Side-chain requirements at a modelled nanobody–thioredoxin interface

The target was a thioredoxin, a small disulfide-reducing protein, from an unclassified member of Candidatus Omnitrophota. Its binding site comprised several loops and the adjoining parts of helices.

Target sequence: MSGSIIELNDAKFKSEVGASKIPVMVDFWASWCGPCKMMSPIVEEVAGEYSGKIKMAKLSVEDNPAMATQLGIMNIPTFVFFKNGEEVSRFSGAVSKKELVKHVEEIING

Starting nanobody (VHH) sequence: QVQLVETGGGLVQPGGSLRLSCTASGFEFEGVDLTWYRQAPGKQRELVAVIQPYDGSTNYTDSVRGRFTISRDNTKNMVYLQMNSLKPEDTAVYYCNVLLNPSWGQGTQVTVSS

A model of the two together, with the target as the first chain:
């Protein structure tokens, strides 16, 4: 069952991430990024599996550079995890579904 | 402070080759995406090539794929663009940068002309 991935922009970031009552994972990506495209279906699968436990979002650094610059995103894909509006961890690069799930469960259960 | 200095441009005949170099400082070089862009007169700056950290993955705009090769040397904090089979439409100022740095260097002019 596929989940919903929230498409962010710089204007929506504060409300979708900062006010969220559950953890948020933000996928920073760009249209020219091959590894980002490889991760997209994996993120969709995990979003469906963890619906209601973590909010999945994505932000294009091509179209929305302000938040990515502020957060120091200097390579993509980068996945940043937030709890209570604050960053708690991040990782970069394409990873397996198993590896993504490991990160997600650490955030949910930690 | 991120600083990027492009060199290696010049005048070359169609079908020729040129190698651009970029020296980089002011950031953790090994962990960033490195890019080459170009801007022809009167046109918008366009992405040419990217090389990602760690696994060295590369991507290219379609018009240069198979002719240009981006590479990096983490020991020297250098990024390179090898340009082969050059065409007049490759004429532009070439810039290197890190993924999200808003400041650009002076660039290096490449002119492909008979």
């Amino acid at each position: 069952m596929s989940g919903s991935i929230i498409e962010l922009n710089d204007a929506k970031f504060k409300s979708e991430v900062g006010a969220s009552k559950i953890p948020v994972m933000v996928d920073f990506w760009a249209s020219w990024c091959g590894p980002c495209k490889m991760m997209s279906p994996i993120v969709e699968e995990v979003a469906g599996e963890y619906s209601g436990k973590i909010k999945m979002a994505k932000l294009s650094v091509e179209d929305n550079p302000a938040m990515a610059t502020q957060l120091g995103i200097m390579n993509i894909p980068t996945f940043v995890f937030f709890k209570n509006g604050e960053e708690v961890s991040r990782f970069s690069g394409a990873v397996s579904k198993k590896e993504l799930v490991k990160h997600v469960e650490e955030i949910i259960n930690g | 402070q991120v600083q990027l200095v492009e060199t290696g441009g010049g005048l070359v005949q169609p079908g020729g080759s040129l190698r651009l170099s970029c020296t980089a400082s002011g950031f953790e070089f090994e962990g960033v995406d490195l890019t080459w862009y170009r801007q022809a007169p009167g046109k918008q700056r366009e992405l040419v090539a990217v090389i990602q950290p760690y696994d060295g993955s590369t991507n290219y705009t379609d018009s240069v794929r198979g002719r240009f090769t981006i590479s990096r040397d983490n020991t020297k904090n250098m990024v390179y663009l090898q340009m082969n089979s050059l065409k007049p439409e490759d004429t532009a100022v070439y810039y290197c940068n890190v993924l999200l740095n808003p400041s650009w260097g002076q660039g290096t002019q490449v002119t492909v002309s008979s």

Residues are numbered sequentially along each chain, not by an antibody scheme. All structures and mutational effects were computed, and none was measured experimentally.

In the starting model, binder D33 in CDR1 lay against the target loop M74–I76, with G31 and V32 alongside it. From CDR2, Q52 and P53 reached the same loop, while V50 and N59 joined framework L47 around target W32. In CDR3, L99 bridged that tryptophan and the loop, and L100 rested on target V61, A68 and I73. Each variant was made from, and compared with, the best design so far, termed the parent sequence. Mutated positions always belong to the binder.

1. The Q52N+L99V variant's predicted affinity sank below that of the parent sequence. Q52 had touched target P35 and hydrogen-bonded to the I76 backbone, while L99 had covered target W32 and M74–I76. Both replacements are one carbon shorter and may have lacked the necessary reach, but the variant could not be placed reliably on the target.

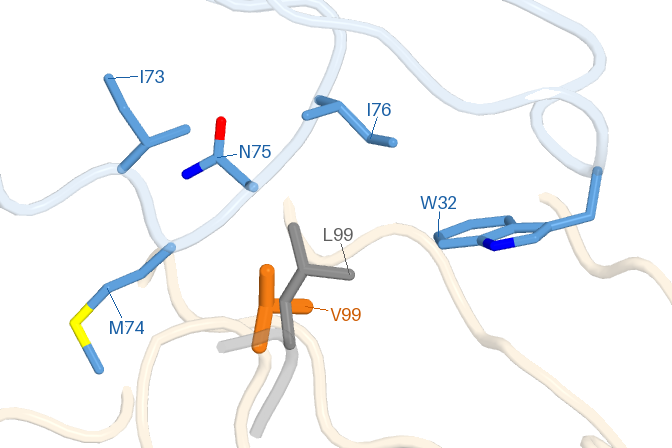
L99V, laid onto the parent's pose, with the old side chain in gray, the new one in orange and target W32 and I73–I76 in blue. Here and below, any dashes link polar atoms that lie close in one sampled model; only those that persist from model to model count as bonds in the text.

2. Binding with G31E+G56N was predicted to improve, and this variant became the parent sequence. E31 kept the backbone hydrogen bond that glycine had made to target N75, and position 56 had no persistent contact before or after. Elsewhere, binder Q52 and N59 gained packing against target W32. Replacing two flexible glycines may have steadied the loops, although the contacts at the mutated positions did not explain the gain.

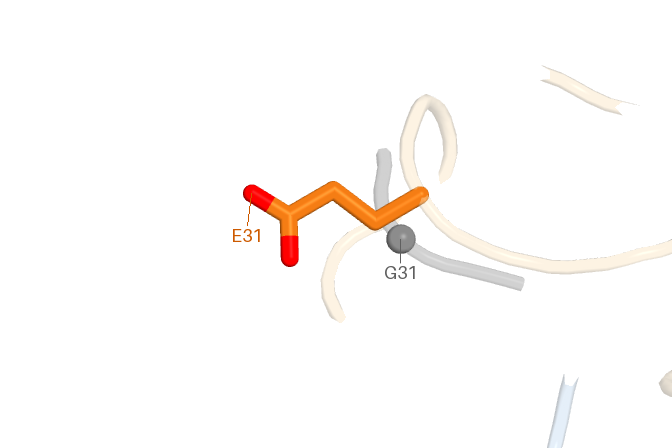
G31E, with no target residue near enough to be drawn.

3. As for P53V+L100Y, the binder ended up binding better in the model, and both mutations were carried forward. V53 lay against target N75, as proline had. Position 100 left target V61, P65 and A68, kept I73, and gained G72, M74 and a backbone hydrogen bond to T69. Binder Q52 also reached target C33, and binder Y54 reached P35 and G93, suggesting a closer fit of CDR2. This comparison alone could not apportion the credit.

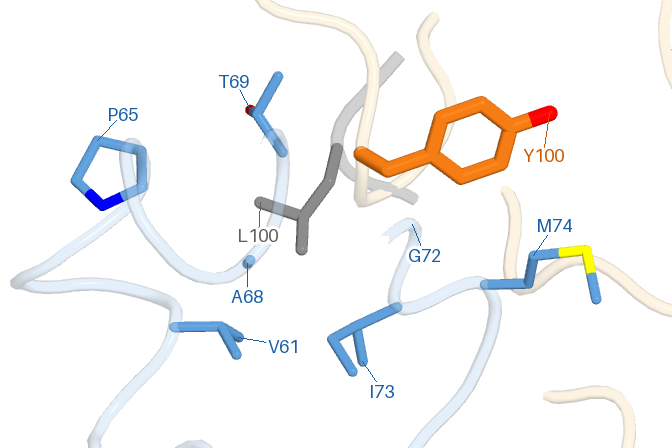
L100Y among target V61, P65, A68, T69 and G72–M74.

4. D33N+L99W produced a large predicted impairment on the target. D33 had paired backbone to backbone with target M74, packed against N75 and hydrogen-bonded to the I76 backbone. L99 had sat among target W32, V61 and I73–I76. No dependable pose emerged, so loss of the carboxylate and crowding by the bulky indole both remained possible causes.

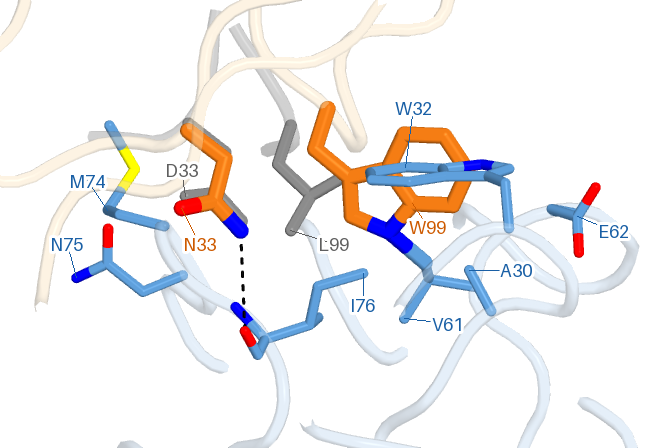
D33N+L99W with target W32, V61 and M74–I76.

5. Modelled binding after D33F was far worse than that of the parent sequence, and no convincing complex was obtained. A phenyl ring cannot reproduce aspartate's hydrogen bond to the target I76 backbone, and its bulk could also have disturbed the main-chain pairing with M74.

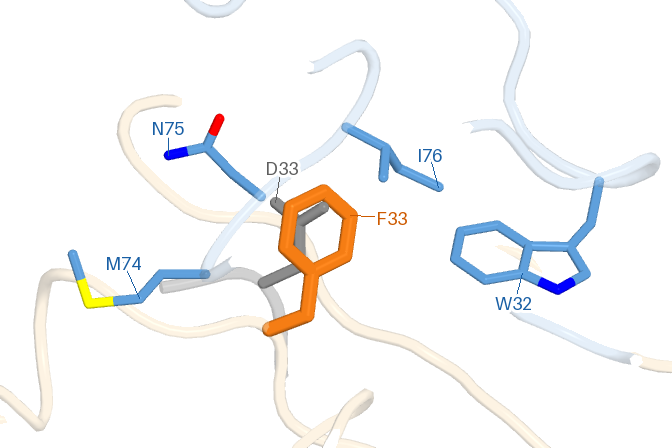
D33F beside target W32 and M74–I76.

6. The L99G+Y100V variant's computed affinity fell far below that of the parent sequence. Glycine removed the side chain that had filled the space between target W32, V61 and I73–I76, while valine replaced the ring lying on G72–M74. Lost hydrophobic packing was a plausible cause, although the new binding geometry was too uncertain to interpret.

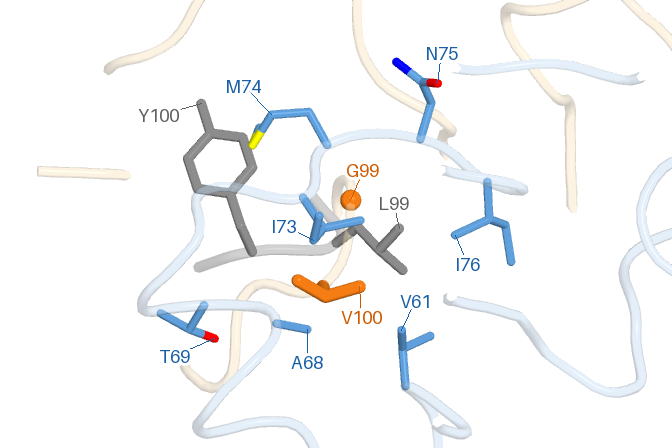
L99G+Y100V with target V61, A68, T69 and I73–I76.

7. Binding with Q52R worsened sharply in the prediction. Glutamine had fitted against target W32 and C33 while hydrogen-bonding to the I76 backbone, whereas the arginine variant had no well-defined placement. Its longer, positively charged side chain probably could not meet that backbone with the same geometry.

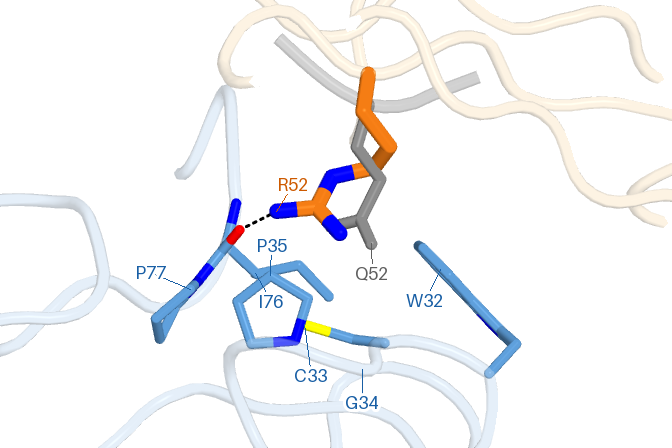
Q52R near target W32–P35, I76 and P77.

8. With Y54G+P102D, the binder was expected to bind less well. Y54 had covered target P35, G93 and A94 and hydrogen-bonded to the A94 backbone, but glycine made no lasting contact. P102 had rested on target T69, whereas aspartate only grazed P65 and T69. Binder Q52 also lost target C33. Reduced packing at either mutated position could have accounted for the decline.

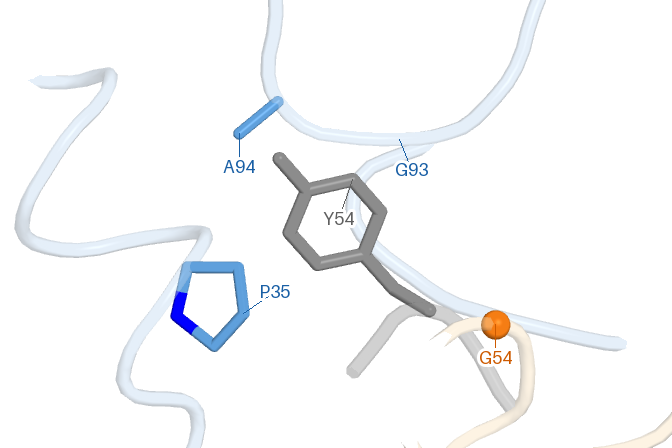
Y54G beside target P35, G93 and A94.

9. Y100L brought a predicted improvement and was adopted into the parent sequence. The restored leucine packed against target P65, A68 and I73, giving up G72, M74 and the hydrogen bond to T69. Binder S57 gained target P35, while L99 lost target I76 and P102 lost T69. An aliphatic side chain apparently suited this nonpolar patch better despite those losses. Because the sequence now differed from variant 2 only by P53V, that mutation was favorable in its own right.

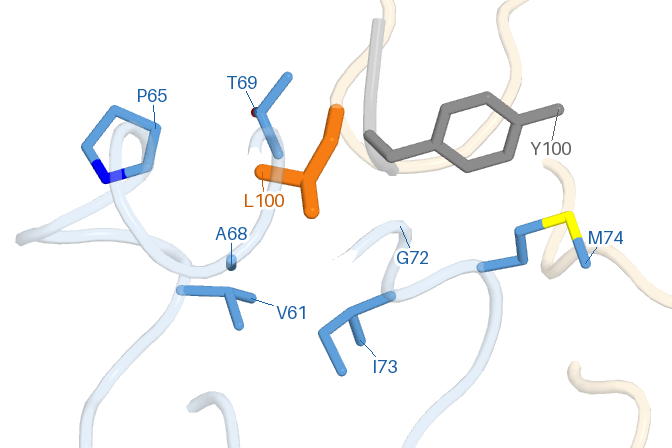
Y100L among target V61, P65, A68, T69 and G72–M74.

10. Predicted binding after S57T+L99Y was much weaker than that of the parent sequence. T57 kept serine's contact with target P35. Y99 retained target W32 but exchanged M74 and N75 for V61, and binder L100 shifted from target P65 to V61. The larger ring may have drawn CDR3 away from the target loop, though a contribution from S57T could not be excluded.

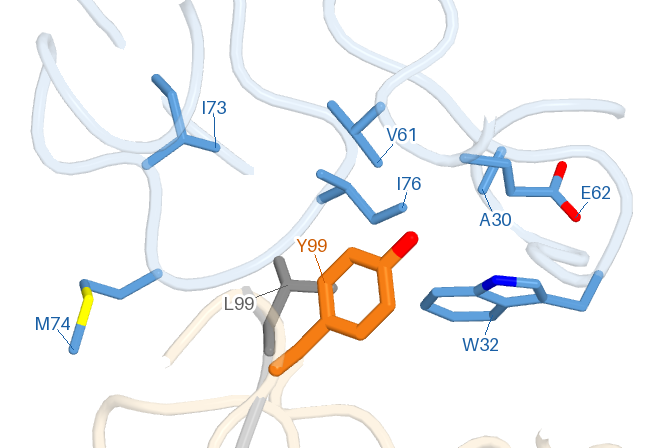
L99Y with target W32, V61, I73, M74 and I76.

11. The D33F variant's predicted affinity, now assessed on the updated parent sequence, again dropped far below that of its parent. Aspartate's contacts with target M74–I76 gave way to a complex that could not be modelled with confidence. The penalty thus appeared with either tyrosine or leucine at binder position 100.

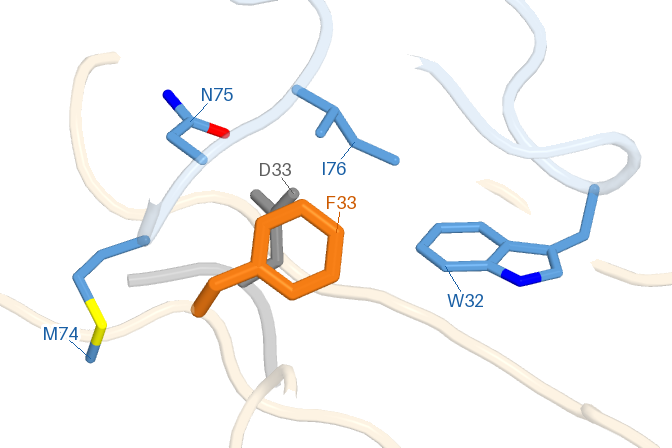
D33F with target W32, M74, N75 and I76.

12. Binding with D33E+Y54F was computed to worsen greatly. E33 preserved the backbone pairing with target M74 and the packing against N75, but lost the hydrogen bond to I76. F54 kept target G93 while moving from P35 and A94 to N75 and S92, and binder S57 lost P35. The result suggested that a negative charge at position 33 was insufficient without aspartate's geometry, although the shifted ring might also have contributed.

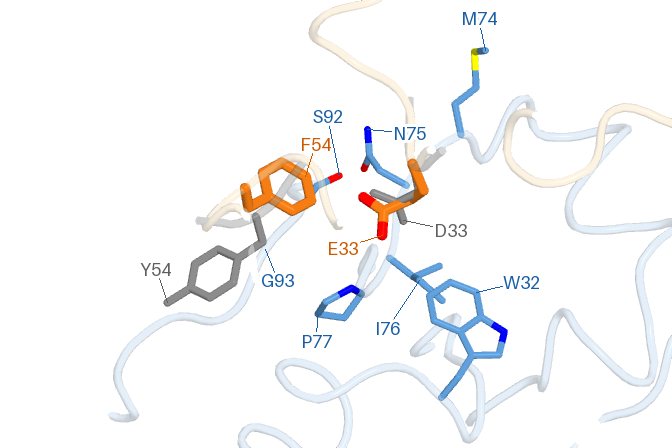
D33E+Y54F with target W32, M74–P77, S92 and G93.

13. As for L99T+L100A, the binder ended up with far poorer predicted binding. T99 retained target M74 but lost W32 and N75. A100 kept target A68 and gained a backbone hydrogen bond to T69, but no longer reached P65 or I73. The added bond seemingly could not compensate for the nonpolar surface that the two leucines had buried.

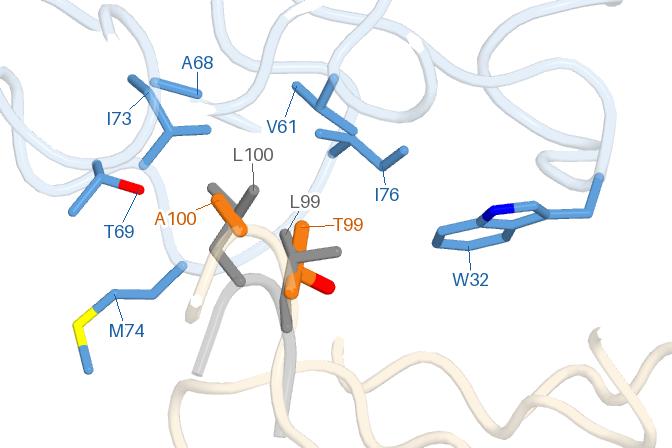
L99T+L100A with target W32, A68, T69, I73 and M74.

14. D33N alone caused a severe predicted impairment, leaving no trustworthy pose. Asparagine is nearly the same size as aspartate, so bulk was an unlikely explanation. A charged carboxylate is a stronger hydrogen-bond acceptor than a neutral amide and probably suited the target backbone at I76 better. This mutation could therefore have sufficed for the decline in variant 4, leaving the effect of L99W unresolved.

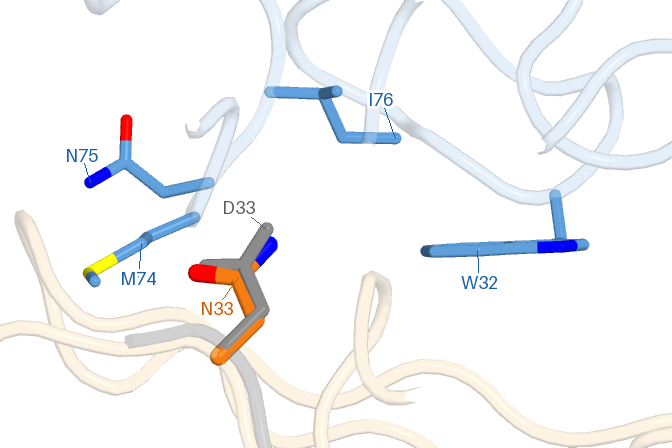
D33N beside target W32 and M74–I76.

15. Computed binding after V32Y+L100Y was far worse than that of the parent sequence. Y32 touched target M74, as valine had, but position 100 traded P65, A68 and I73 for V61 alone, and binder S57 lost target P35. This agreed with the preference for leucine in variant 9. Y100 sat differently than in variant 3, however, so added bulk at position 32 may also have mattered.

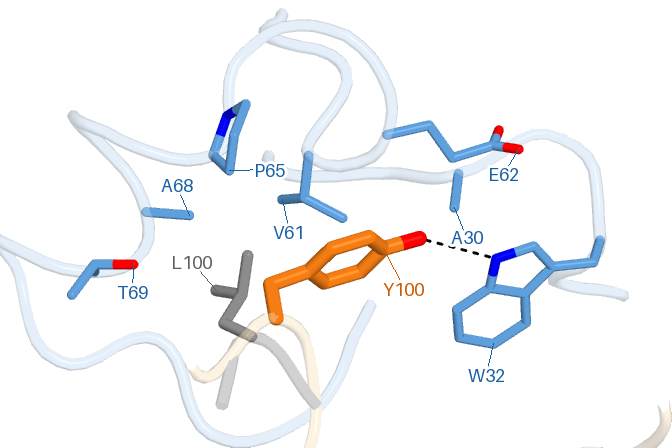
L100Y with target W32, V61, P65, A68 and T69.

16. The E31R+Y54G variant's modelled affinity sank far below that of the parent sequence. R31 kept the backbone hydrogen bond to target N75 but lost glutamate's packing against M74, while G54 gave up target P35, G93 and A94. Together with variant 8, this pointed to a role for the aromatic ring, although the charge reversal at position 31 could have added to the loss.

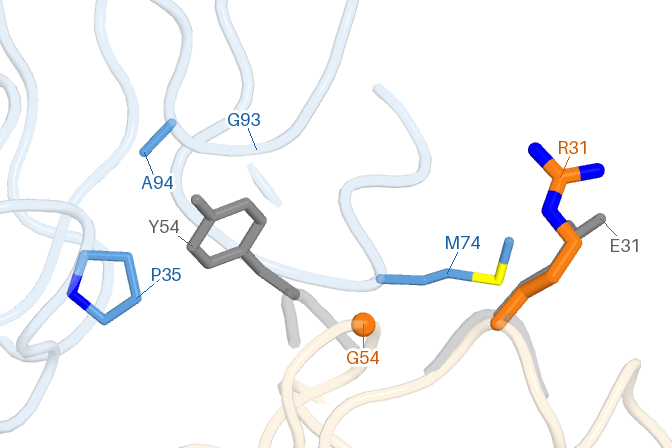
E31R+Y54G with target P35, M74, G93 and A94.

17. Binding with V53G+L99V was predicted to deteriorate severely. G53 lost the contact with target N75, and position 99 moved from target W32, M74 and N75 to V61 and I73. Binder Q52, Y54 and S57 lost target C33, A94 and P35, respectively. New packing by binder D33 and L100 apparently did not offset a looser CDR2 and a shorter side chain at position 99.

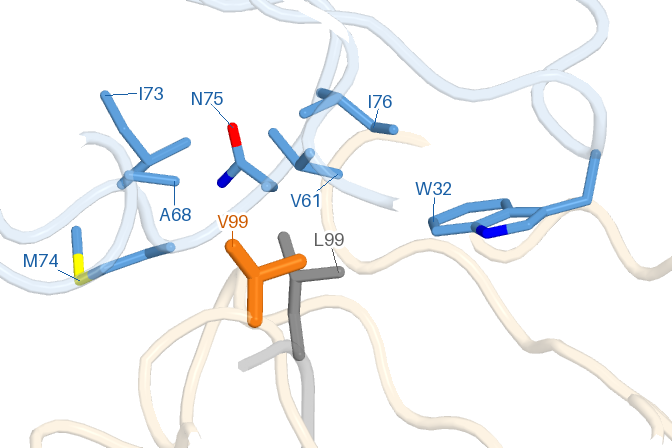
L99V with target W32, V61, A68 and I73–I76.

The best design overall was variant 9, which carried G31E+P53V+G56N relative to the start. Its interface was modelled with confidence, and its predicted binding was far better than that of the starting nanobody.

Final sequence: QVQLVETGGGLVQPGGSLRLSCTASGFEFEEVDLTWYRQAPGKQRELVAVIQVYDNSTNYTDSVRGRFTISRDNTKNMVYLQMNSLKPEDTAVYYCNVLLNPSWGQGTQVTVSS

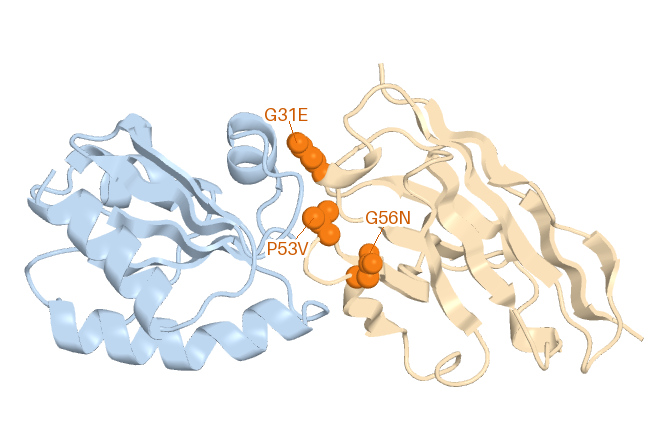
The whole final complex, with the target in pale blue, the binder in pale orange and the side chains that differ from the start as orange spheres.

Taken together, the predictions favored a binder that satisfied the backbone of the target M74–I76 loop and covered the nonpolar surfaces around it. The clearest requirement was aspartate at binder position 33, where neither a neutral amide nor an aromatic ring was tolerated and the glutamate-containing variant also fared poorly. At position 52, glutamine, which hydrogen-bonded to the same backbone, was strongly preferred to arginine.

Around these polar contacts, the models favored leucine at 99 between target W32 and the loop, leucine at 100 on target P65, A68 and I73, valine at 53 against N75, and tyrosine at 54 over P35, G93 and A94. The evidence for positions 54 and 99 came only from paired mutations, and binder E31 and N56 were likewise favored as a pair. Binder L47, V50 and N59 contacted target W32 but were never varied. The changes to avoid, according to the predictions, were altering the charge or reach of D33 and Q52, shrinking the two interface leucines of CDR3 or making them aromatic, and reducing the CDR2 contact residues to glycine.